# Fitting a nanobody to a RelE/ParE toxin

A protein surface that mixes hydrocarbon with charge asks two things of a binder: cover the greasy groups, and leave the charged ones with water or a polar partner. This site on an archaeal type II toxin-antitoxin system RelE/ParE family toxin poses that problem, with valine, leucine and phenylalanine lying among arginine, lysine and glutamate.

The target sequence: MYKVVFTAKARKQLVELPRPVAKRIVEKVEELAMDPFSQDIKKLAGMAFYRLRVGDYRIIFDMKNDELLVLIIKVGHRKEIYK

The starting nanobody (VHH): EVQLVESGGGLVQPGGSLRLSCAASGRTDSIYIMAWYRQAPGKGRELVAGILLGFITKYADSVKGRFTISRDNAKNTLYLQMNSLRPEDTAVYYCVASRFLIVTLGDLKESDFDYWGQGTLVTVSS

Co-folded model of the target and the binder:
């Protein structure tokens, strides 16, 4: 089971989202912590990070398997997340 | 610095209700999790309920359906509405707050909470 921690940036981004979206993202991140390979994740090409898809939103995270840690880097709408 | 002051504890009969309050003061803008812990006589502390981002609620299995956590951001006040109280709910209840966001209730440890109130005693007894 992975421990999930949000960076300060990711926490701020999450708070700025509509409450139903923020709640759904938190639920999906909990599911990711239990079984990352059952989730809609993708490793970003040329980067050390992964992407989790939640509707029109994307969660950019790092997975540190030796620490059983998921670090949430960025959260946002798919149109704005890769800027 | 954040200070937390609990109130609302007391003696109540089984099946009764009680509402705990926790007034938060100081630099509360960096607080992402608030929660209630409790400690029964002779036992360790256990997490009762938490509220993430002021609106995402999580509960220990032992209190689901009976307790409701909420936060009034305008008043910087955390509440715990306790219904259908049982003798096993007897404990000192602590208001706690964290600058970190940990989304899984089972991963929240006492060391994850930067700020602790002094506690308020709840006694459920005939």
């Amino acid at each position: 089971m992975y421990k999930v921690v949000f960076t300060a940036k990711a926490r701020k981004q999450l708070v700025e989202l509509p409450r139903p979206v923020a709640k759904r993202i938190v639920e999906k991140v909990e599911e990711l912590a239990m079984d990352p390979f059952s989730q809609d994740i993708k490793k970003l090409a040329g980067m050390a990070f992964y992407r989790l898809r939640v509707g029109d939103y994307r969660i950019i995270f790092d997975m540190k398997n030796d620490e059983l840690l998921v670090l949430i880097i960025k959260v946002g709408h798919r149109k704005e997340i890769y800027k | 610095e954040v200070q937390l002051v609990e109130s609302g504890g007391g003696l109540v009969q089984p099946g009764g209700s009680l509402r705990l309050s926790c007034a938060a003061s100081g630099r509360t803008d960096s607080i992402y999790i608030m929660a209630w812990y409790r400690q029964a006589p002779g036992k360790g502390r256990e997490l009762v309920a938490g509220i993430l981002l002021g609106f995402i609620t999580k509960y220990a299995d032992s209190v689901k359906g009976r307790f409701t956590i909420s936060r009034d951001n305008a008043k910087n006040t955390l509440y715990l509405q306790m219904n259908s109280l049982r003798p096993e709910d007897t404990a000192v209840y602590y208001c706690v707050a964290s600058r970190f966001l940990i989304v899984t209730l089972g991963d929240l440890k006492e060391s994850d909470f930067d700020y602790w109130g002094q506690g308020t005693l709840v006694t459920v007894s005939s």

All structures and outcomes here are computed rather than measured, so real binding may differ. Numbering is sequential along each chain, not by an antibody scheme. Each step mutates one of the binder's three recognition loops (CDR1 to CDR3) and is compared with the current lead, the best design so far.

## Step 1: Ile56→Thr

The binder's Ile56, in CDR2, rests against Lys23 and Val26 on a target helix. In the Ile56→Thr variant, the binder's predicted hold on the target is weaker.

No reliable binding arrangement emerges. Threonine is smaller and more polar, so it probably covers this patch less well.

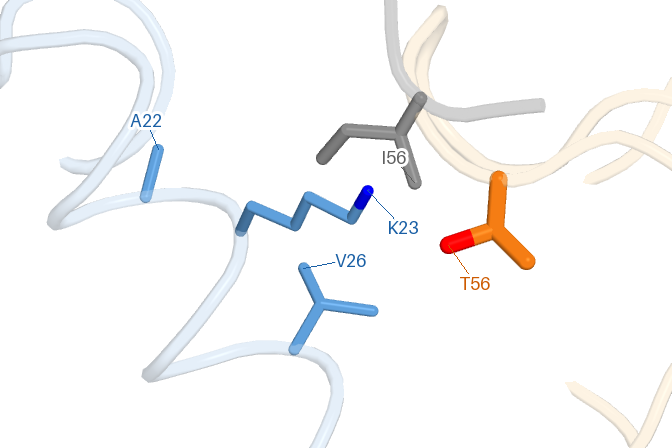
Ile56→Thr, with the old side chain in gray, the new one in orange, and target Ala22, Lys23 and Val26 in blue. These views use one predicted model apiece and draw its polar contacts as dashes; a bond that most other predictions lack is treated as absent in the text.

## Step 2: Phe55→Lys

Next door in CDR2, Phe55 lies against target Arg19 and Ala22. In silico, Phe55→Lys should lower affinity for the target.

The variant's placement is uncertain, but losing a flat ring and bringing positive charge toward an arginine are both plausible costs.

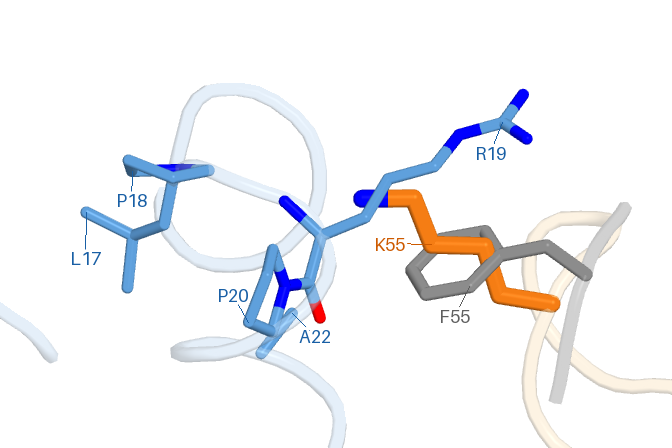
Phe55→Lys, overlaid on the earlier design's pose, near target Leu17, Pro18, Arg19, Pro20 and Ala22.

## Step 3: Ile102→Met

Ile102, in CDR3, touches Lys3 on a target strand. The computed affinity of the Ile102→Met variant, set against the current lead, comes out behind.

Methionine's contacts cannot be read with confidence. Isoleucine branches close to the backbone and favors an extended chain, which may suit a loop lying along a strand.

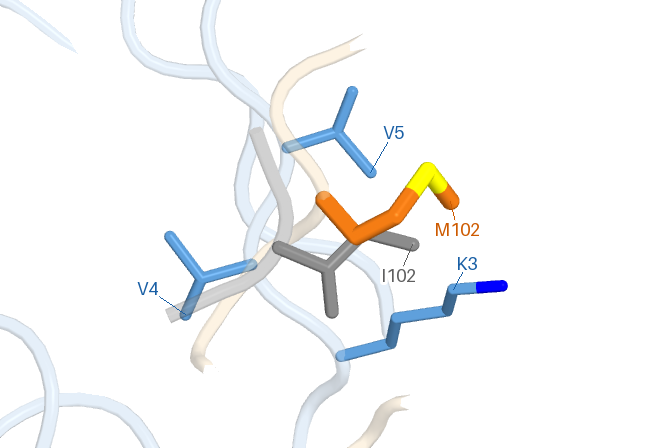
Ile102→Met, overlaid on the earlier design's pose, beside target Lys3, Val4 and Val5.

## Step 4: Leu53→Phe

Leu53 of CDR2 meets the target's helical Leu14 and Val15. With Leu53→Phe, the binder's modelled hold is weaker.

The prediction does not settle on a complex, though the rigid ring may simply be too bulky here. The starting design remains the current lead.

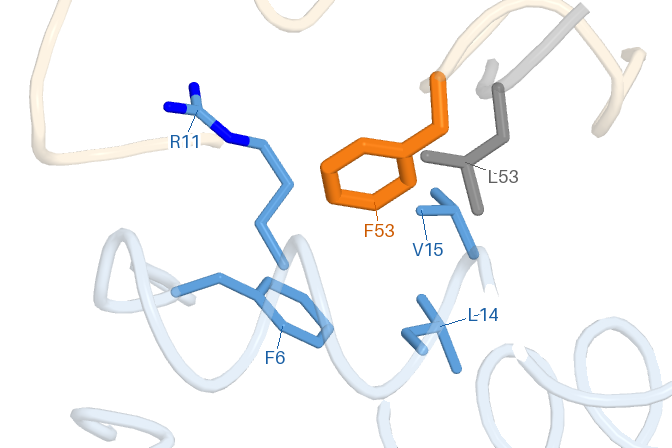
Leu53→Phe with target Phe6, Arg11, Leu14 and Val15.

## Step 5: Phe100→Gln

Phe100, in CDR3, only grazes target Arg11. In silico, Phe100→Gln should raise affinity for the target.

Glutamine makes no consistent target contact, so no new interaction explains the gain. A polar side chain may be more comfortable in a spot the target hardly covers. The mutation is carried forward.

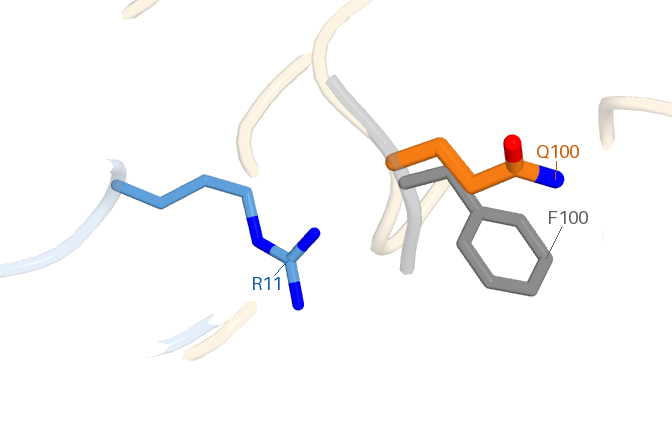
Phe100→Gln near target Arg11.

## Step 6: Gln100→Met

The binder's new Gln100 has no regular partner on the target. Set against the current lead, the predicted affinity of Gln100→Met comes out far behind.

There is no trustworthy complex to inspect. Phenylalanine and methionine both trail glutamine, which suggests a preference for polarity here, and Gln100 stays.

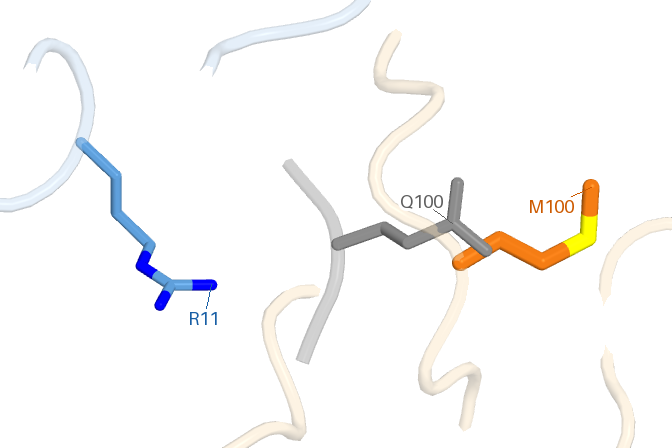
Gln100→Met near target Arg11.

## Step 7: Asp112→Glu

Asp112, in CDR3, forms a salt bridge with target Lys3. In the Asp112→Glu variant, the binder's expected hold is essentially unchanged.

Glutamate makes the same bridge, and the flexible lysine presumably accommodates its extra length. The current lead keeps aspartate.

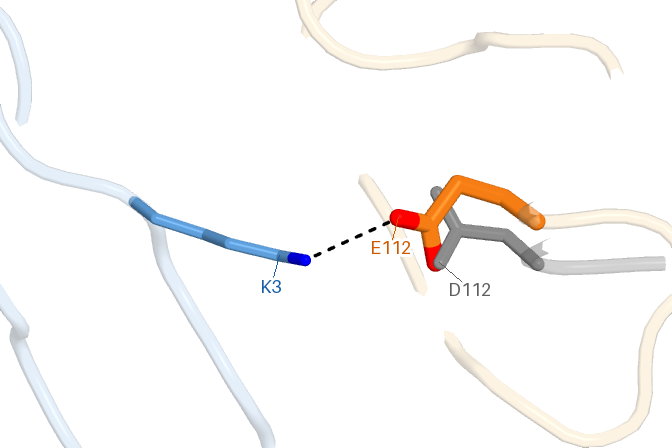
Asp112→Glu with target Lys3.

## Step 8: Leu101→Trp

Leu101 of CDR3 sits against target Phe6 and Arg11, where strand meets helix. In silico, Leu101→Trp should lower affinity sharply.

The binder can no longer be placed reliably. Tryptophan's double ring probably needs more room than this junction offers, and leucine is retained.

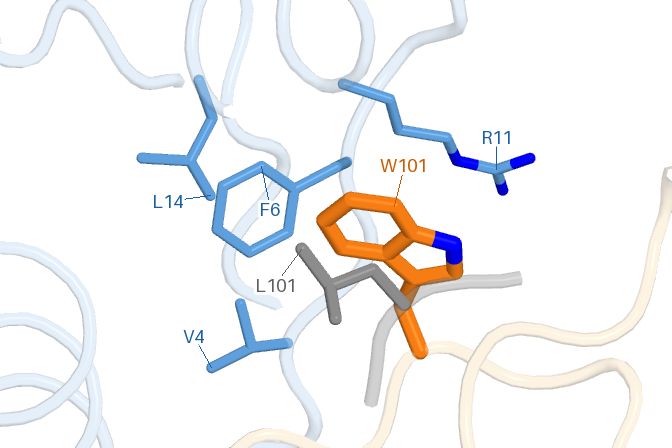
Leu101→Trp among target Val4, Phe6, Arg11 and Leu14.

## Step 9: Leu105→Phe

Leu105, also in CDR3, makes no lasting contact with the target. The computed affinity of Leu105→Phe comes out ahead of the current lead.

Phenylalanine makes none either, so the contacts leave this gain unexplained, although an effect on loop shape is possible. Phe105 joins Gln100 in the current lead.

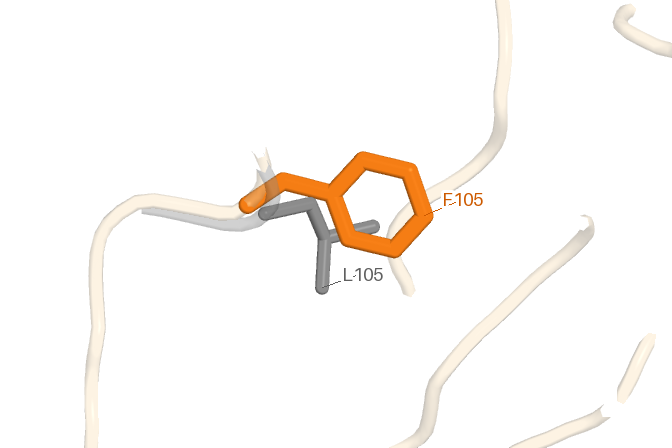
Leu105→Phe, with no target residue close enough to be drawn.

## Step 10: Phe55→Trp

In the current lead, CDR2's Phe55 leans on target Arg19 and Lys23. In the Phe55→Trp variant, the predicted hold on the target is weaker.

Tryptophan touches the same residues, so its extra bulk finds no new partner. Since lysine also falls short, both ring character and size may matter. Phe55 stays.

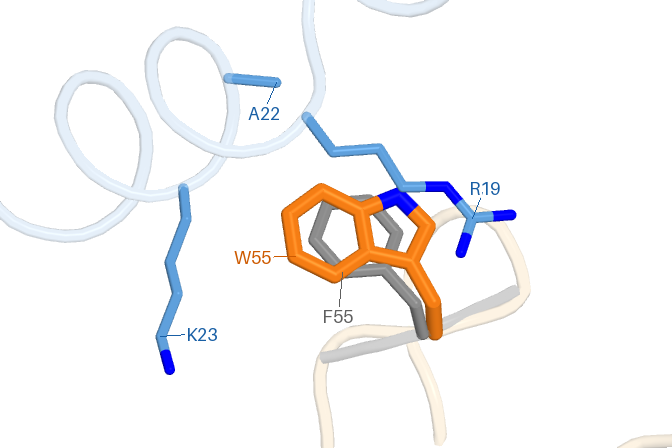
Phe55→Trp with target Arg19, Ala22 and Lys23.

## Step 11: Lys58→Tyr

Lys58, in CDR2, forms a salt bridge with target Glu30. In silico, Lys58→Tyr should lower affinity.

Tyrosine finds no stable partner. Elsewhere, binder Leu52 picks up target Val26 and binder Thr104 reaches Glu30, but this packing apparently cannot replace the charge pair. Lysine is kept.

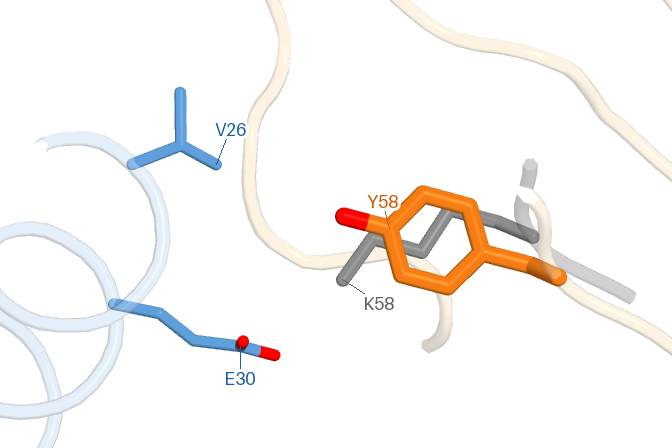
Lys58→Tyr near target Val26 and Glu30.

## Step 12: Val103→Ile

Val103 of CDR3 nestles against target Phe6, Val26 and Glu30. The modelled affinity of Val103→Ile, set against the current lead, comes out about even.

Isoleucine keeps those partners and adds target Val4 and Val29. There seems to be room for another carbon but little reward for it, so valine remains.

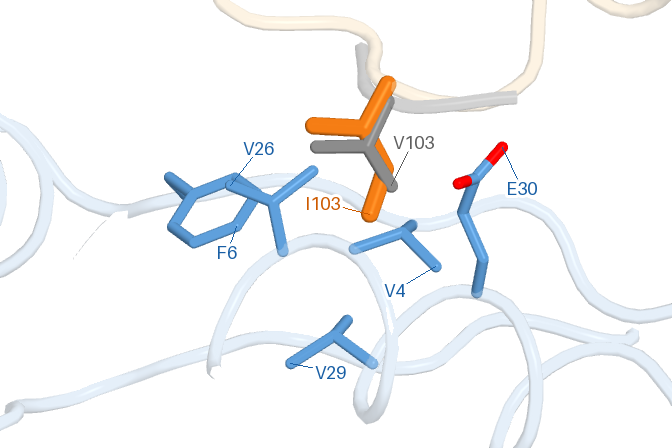
Val103→Ile among target Val4, Phe6, Val26, Val29 and Glu30.

## Step 13: Tyr32→Ser

Tyr32, in CDR1, lies across target Arg11 and Val15. In the Tyr32→Ser variant, the binder's predicted hold is stronger.

Serine still touches Arg11 and now hydrogen-bonds to it, as does the backbone of binder Ile31. Binder Leu53 gains packing against Arg11 and Val15, while binder Val103 loses touch with target Glu30. Removing the ring probably lets the loops close around the arginine. Ser32 is carried forward.

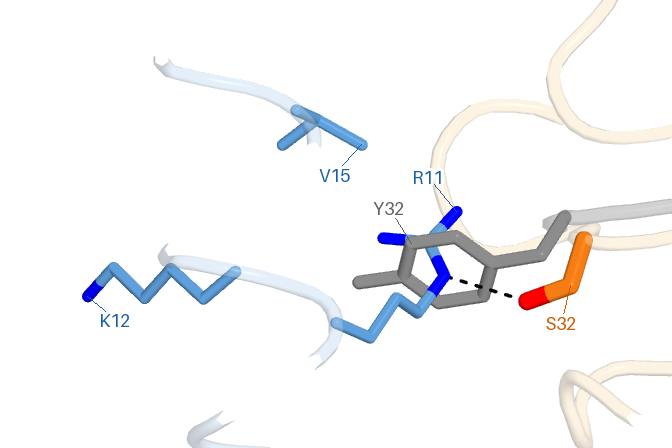
Tyr32→Ser with target Arg11, Lys12 and Val15.

## Step 14: Asp107→Leu

Asp107, in CDR3, now only brushes target Met1, Tyr2 and Lys3. In silico, Asp107→Leu should raise affinity.

Leucine settles against Met1 and Lys3, and binder Val103 regains target Glu30. An acid near a lysine looks attractive, but binder Asp112 already offers Lys3 a countercharge, so covering the lysine's hydrocarbon stem and the methionine may be worth more. Leu107 enters the current lead.

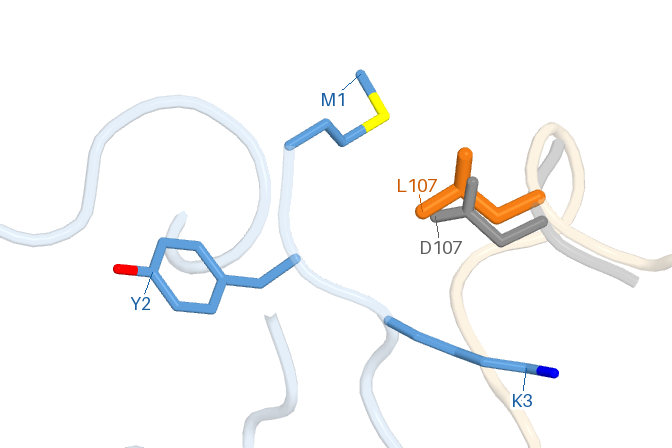
Asp107→Leu beside target Met1, Tyr2 and Lys3.

## Step 15: Ile102→Tyr

CDR3's Ile102 now contacts both Lys3 and Val5 of the target. The expected affinity of Ile102→Tyr comes out behind the current lead.

Tyrosine keeps both partners, but binder Thr104 loses contact with Lys3. Like methionine, tyrosine lacks isoleucine's branch near the backbone, which may help keep this stretch aligned. Isoleucine stays.

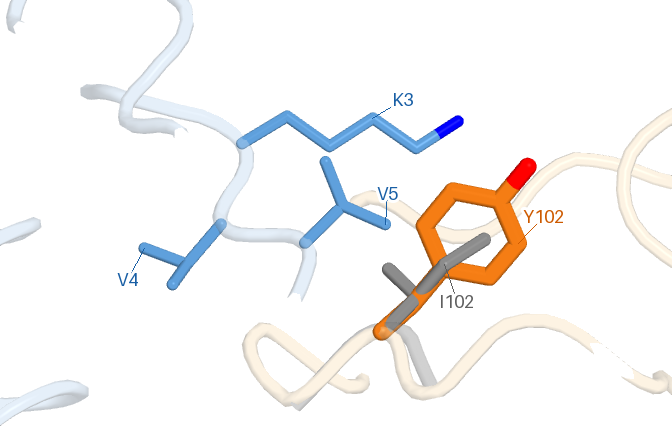
Ile102→Tyr beside target Lys3, Val4 and Val5.

## Step 16: Leu101→Trp

This mutation is now made in a binder that has acquired Ser32, Phe105 and Leu107. Here CDR3's Leu101 touches target Phe6 and Arg11 and shares a backbone hydrogen bond with Phe6. With Leu101→Trp, the computed hold on the target is far weaker.

Tryptophan still touches both residues, but the backbone bond disappears. Arg11 also loses its hydrogen bonds to binder Ile31 and Ser32 and its packing with binder Leu53. Target Glu30 gains packing from binder Thr104 and a bond from the Phe105 backbone, apparently too little to compensate. As in step 8, crowding is the likely cause, and leucine is kept.

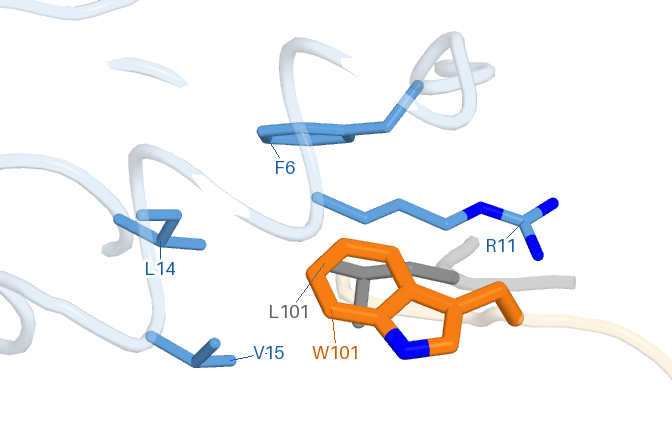
Leu101→Trp among target Phe6, Arg11, Leu14 and Val15.

## Tyr32→Ser + Phe100→Gln + Leu105→Phe + Asp107→Leu

The best design in the series is the one from step 14. It is predicted to bind far better than the start, and its interface is modelled with confidence.

Its sequence: EVQLVESGGGLVQPGGSLRLSCAASGRTDSISIMAWYRQAPGKGRELVAGILLGFITKYADSVKGRFTISRDNAKNTLYLQMNSLRPEDTAVYYCVASRQLIVTFGLLKESDFDYWGQGTLVTVSS

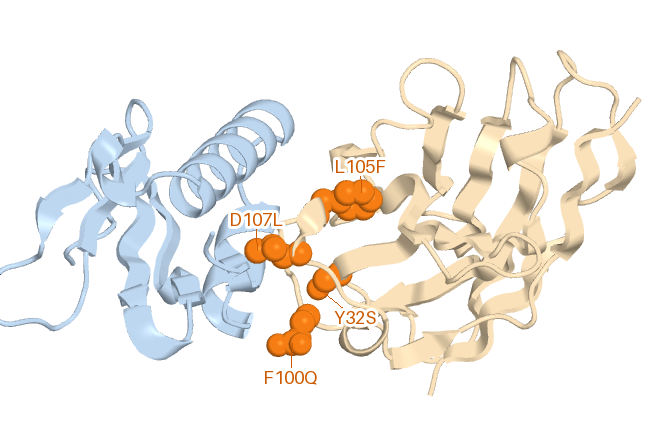
The final complex, with the target in pale blue, the binder in pale orange, and the side chains of Tyr32→Ser + Phe100→Gln + Leu105→Phe + Asp107→Leu as orange spheres.

## What this target wants from a binder

The predictions favor a CDR3 that pairs with the target's strand, with backbone hydrogen bonds from binder Leu101 to target Phe6 and from binder Val103 to target Val4, supported by binder Thr104. Moderately sized aliphatic side chains suit this loop: leucine at 101, isoleucine at 102, valine or isoleucine at 103, and leucine at 107. Along the target's helices, the binder's Leu53, Phe55 and Ile56 provide the hydrophobic cover.

They also favor polar partners for several target charges: binder Lys58 for Glu30, either acid at binder position 112 for Lys3, and a small hydrogen-bonding serine at binder position 32 for Arg11. The binder's Gln100 and Phe105 are preferred too, for reasons the contacts do not reveal.

What the predictions disfavor most in the binder is tryptophan at 101 and methionine at 100. They also count against extra bulk at 53, 55 or 102, methionine at 102, lysine at 55, threonine at 56, and giving up the salt bridge at 58.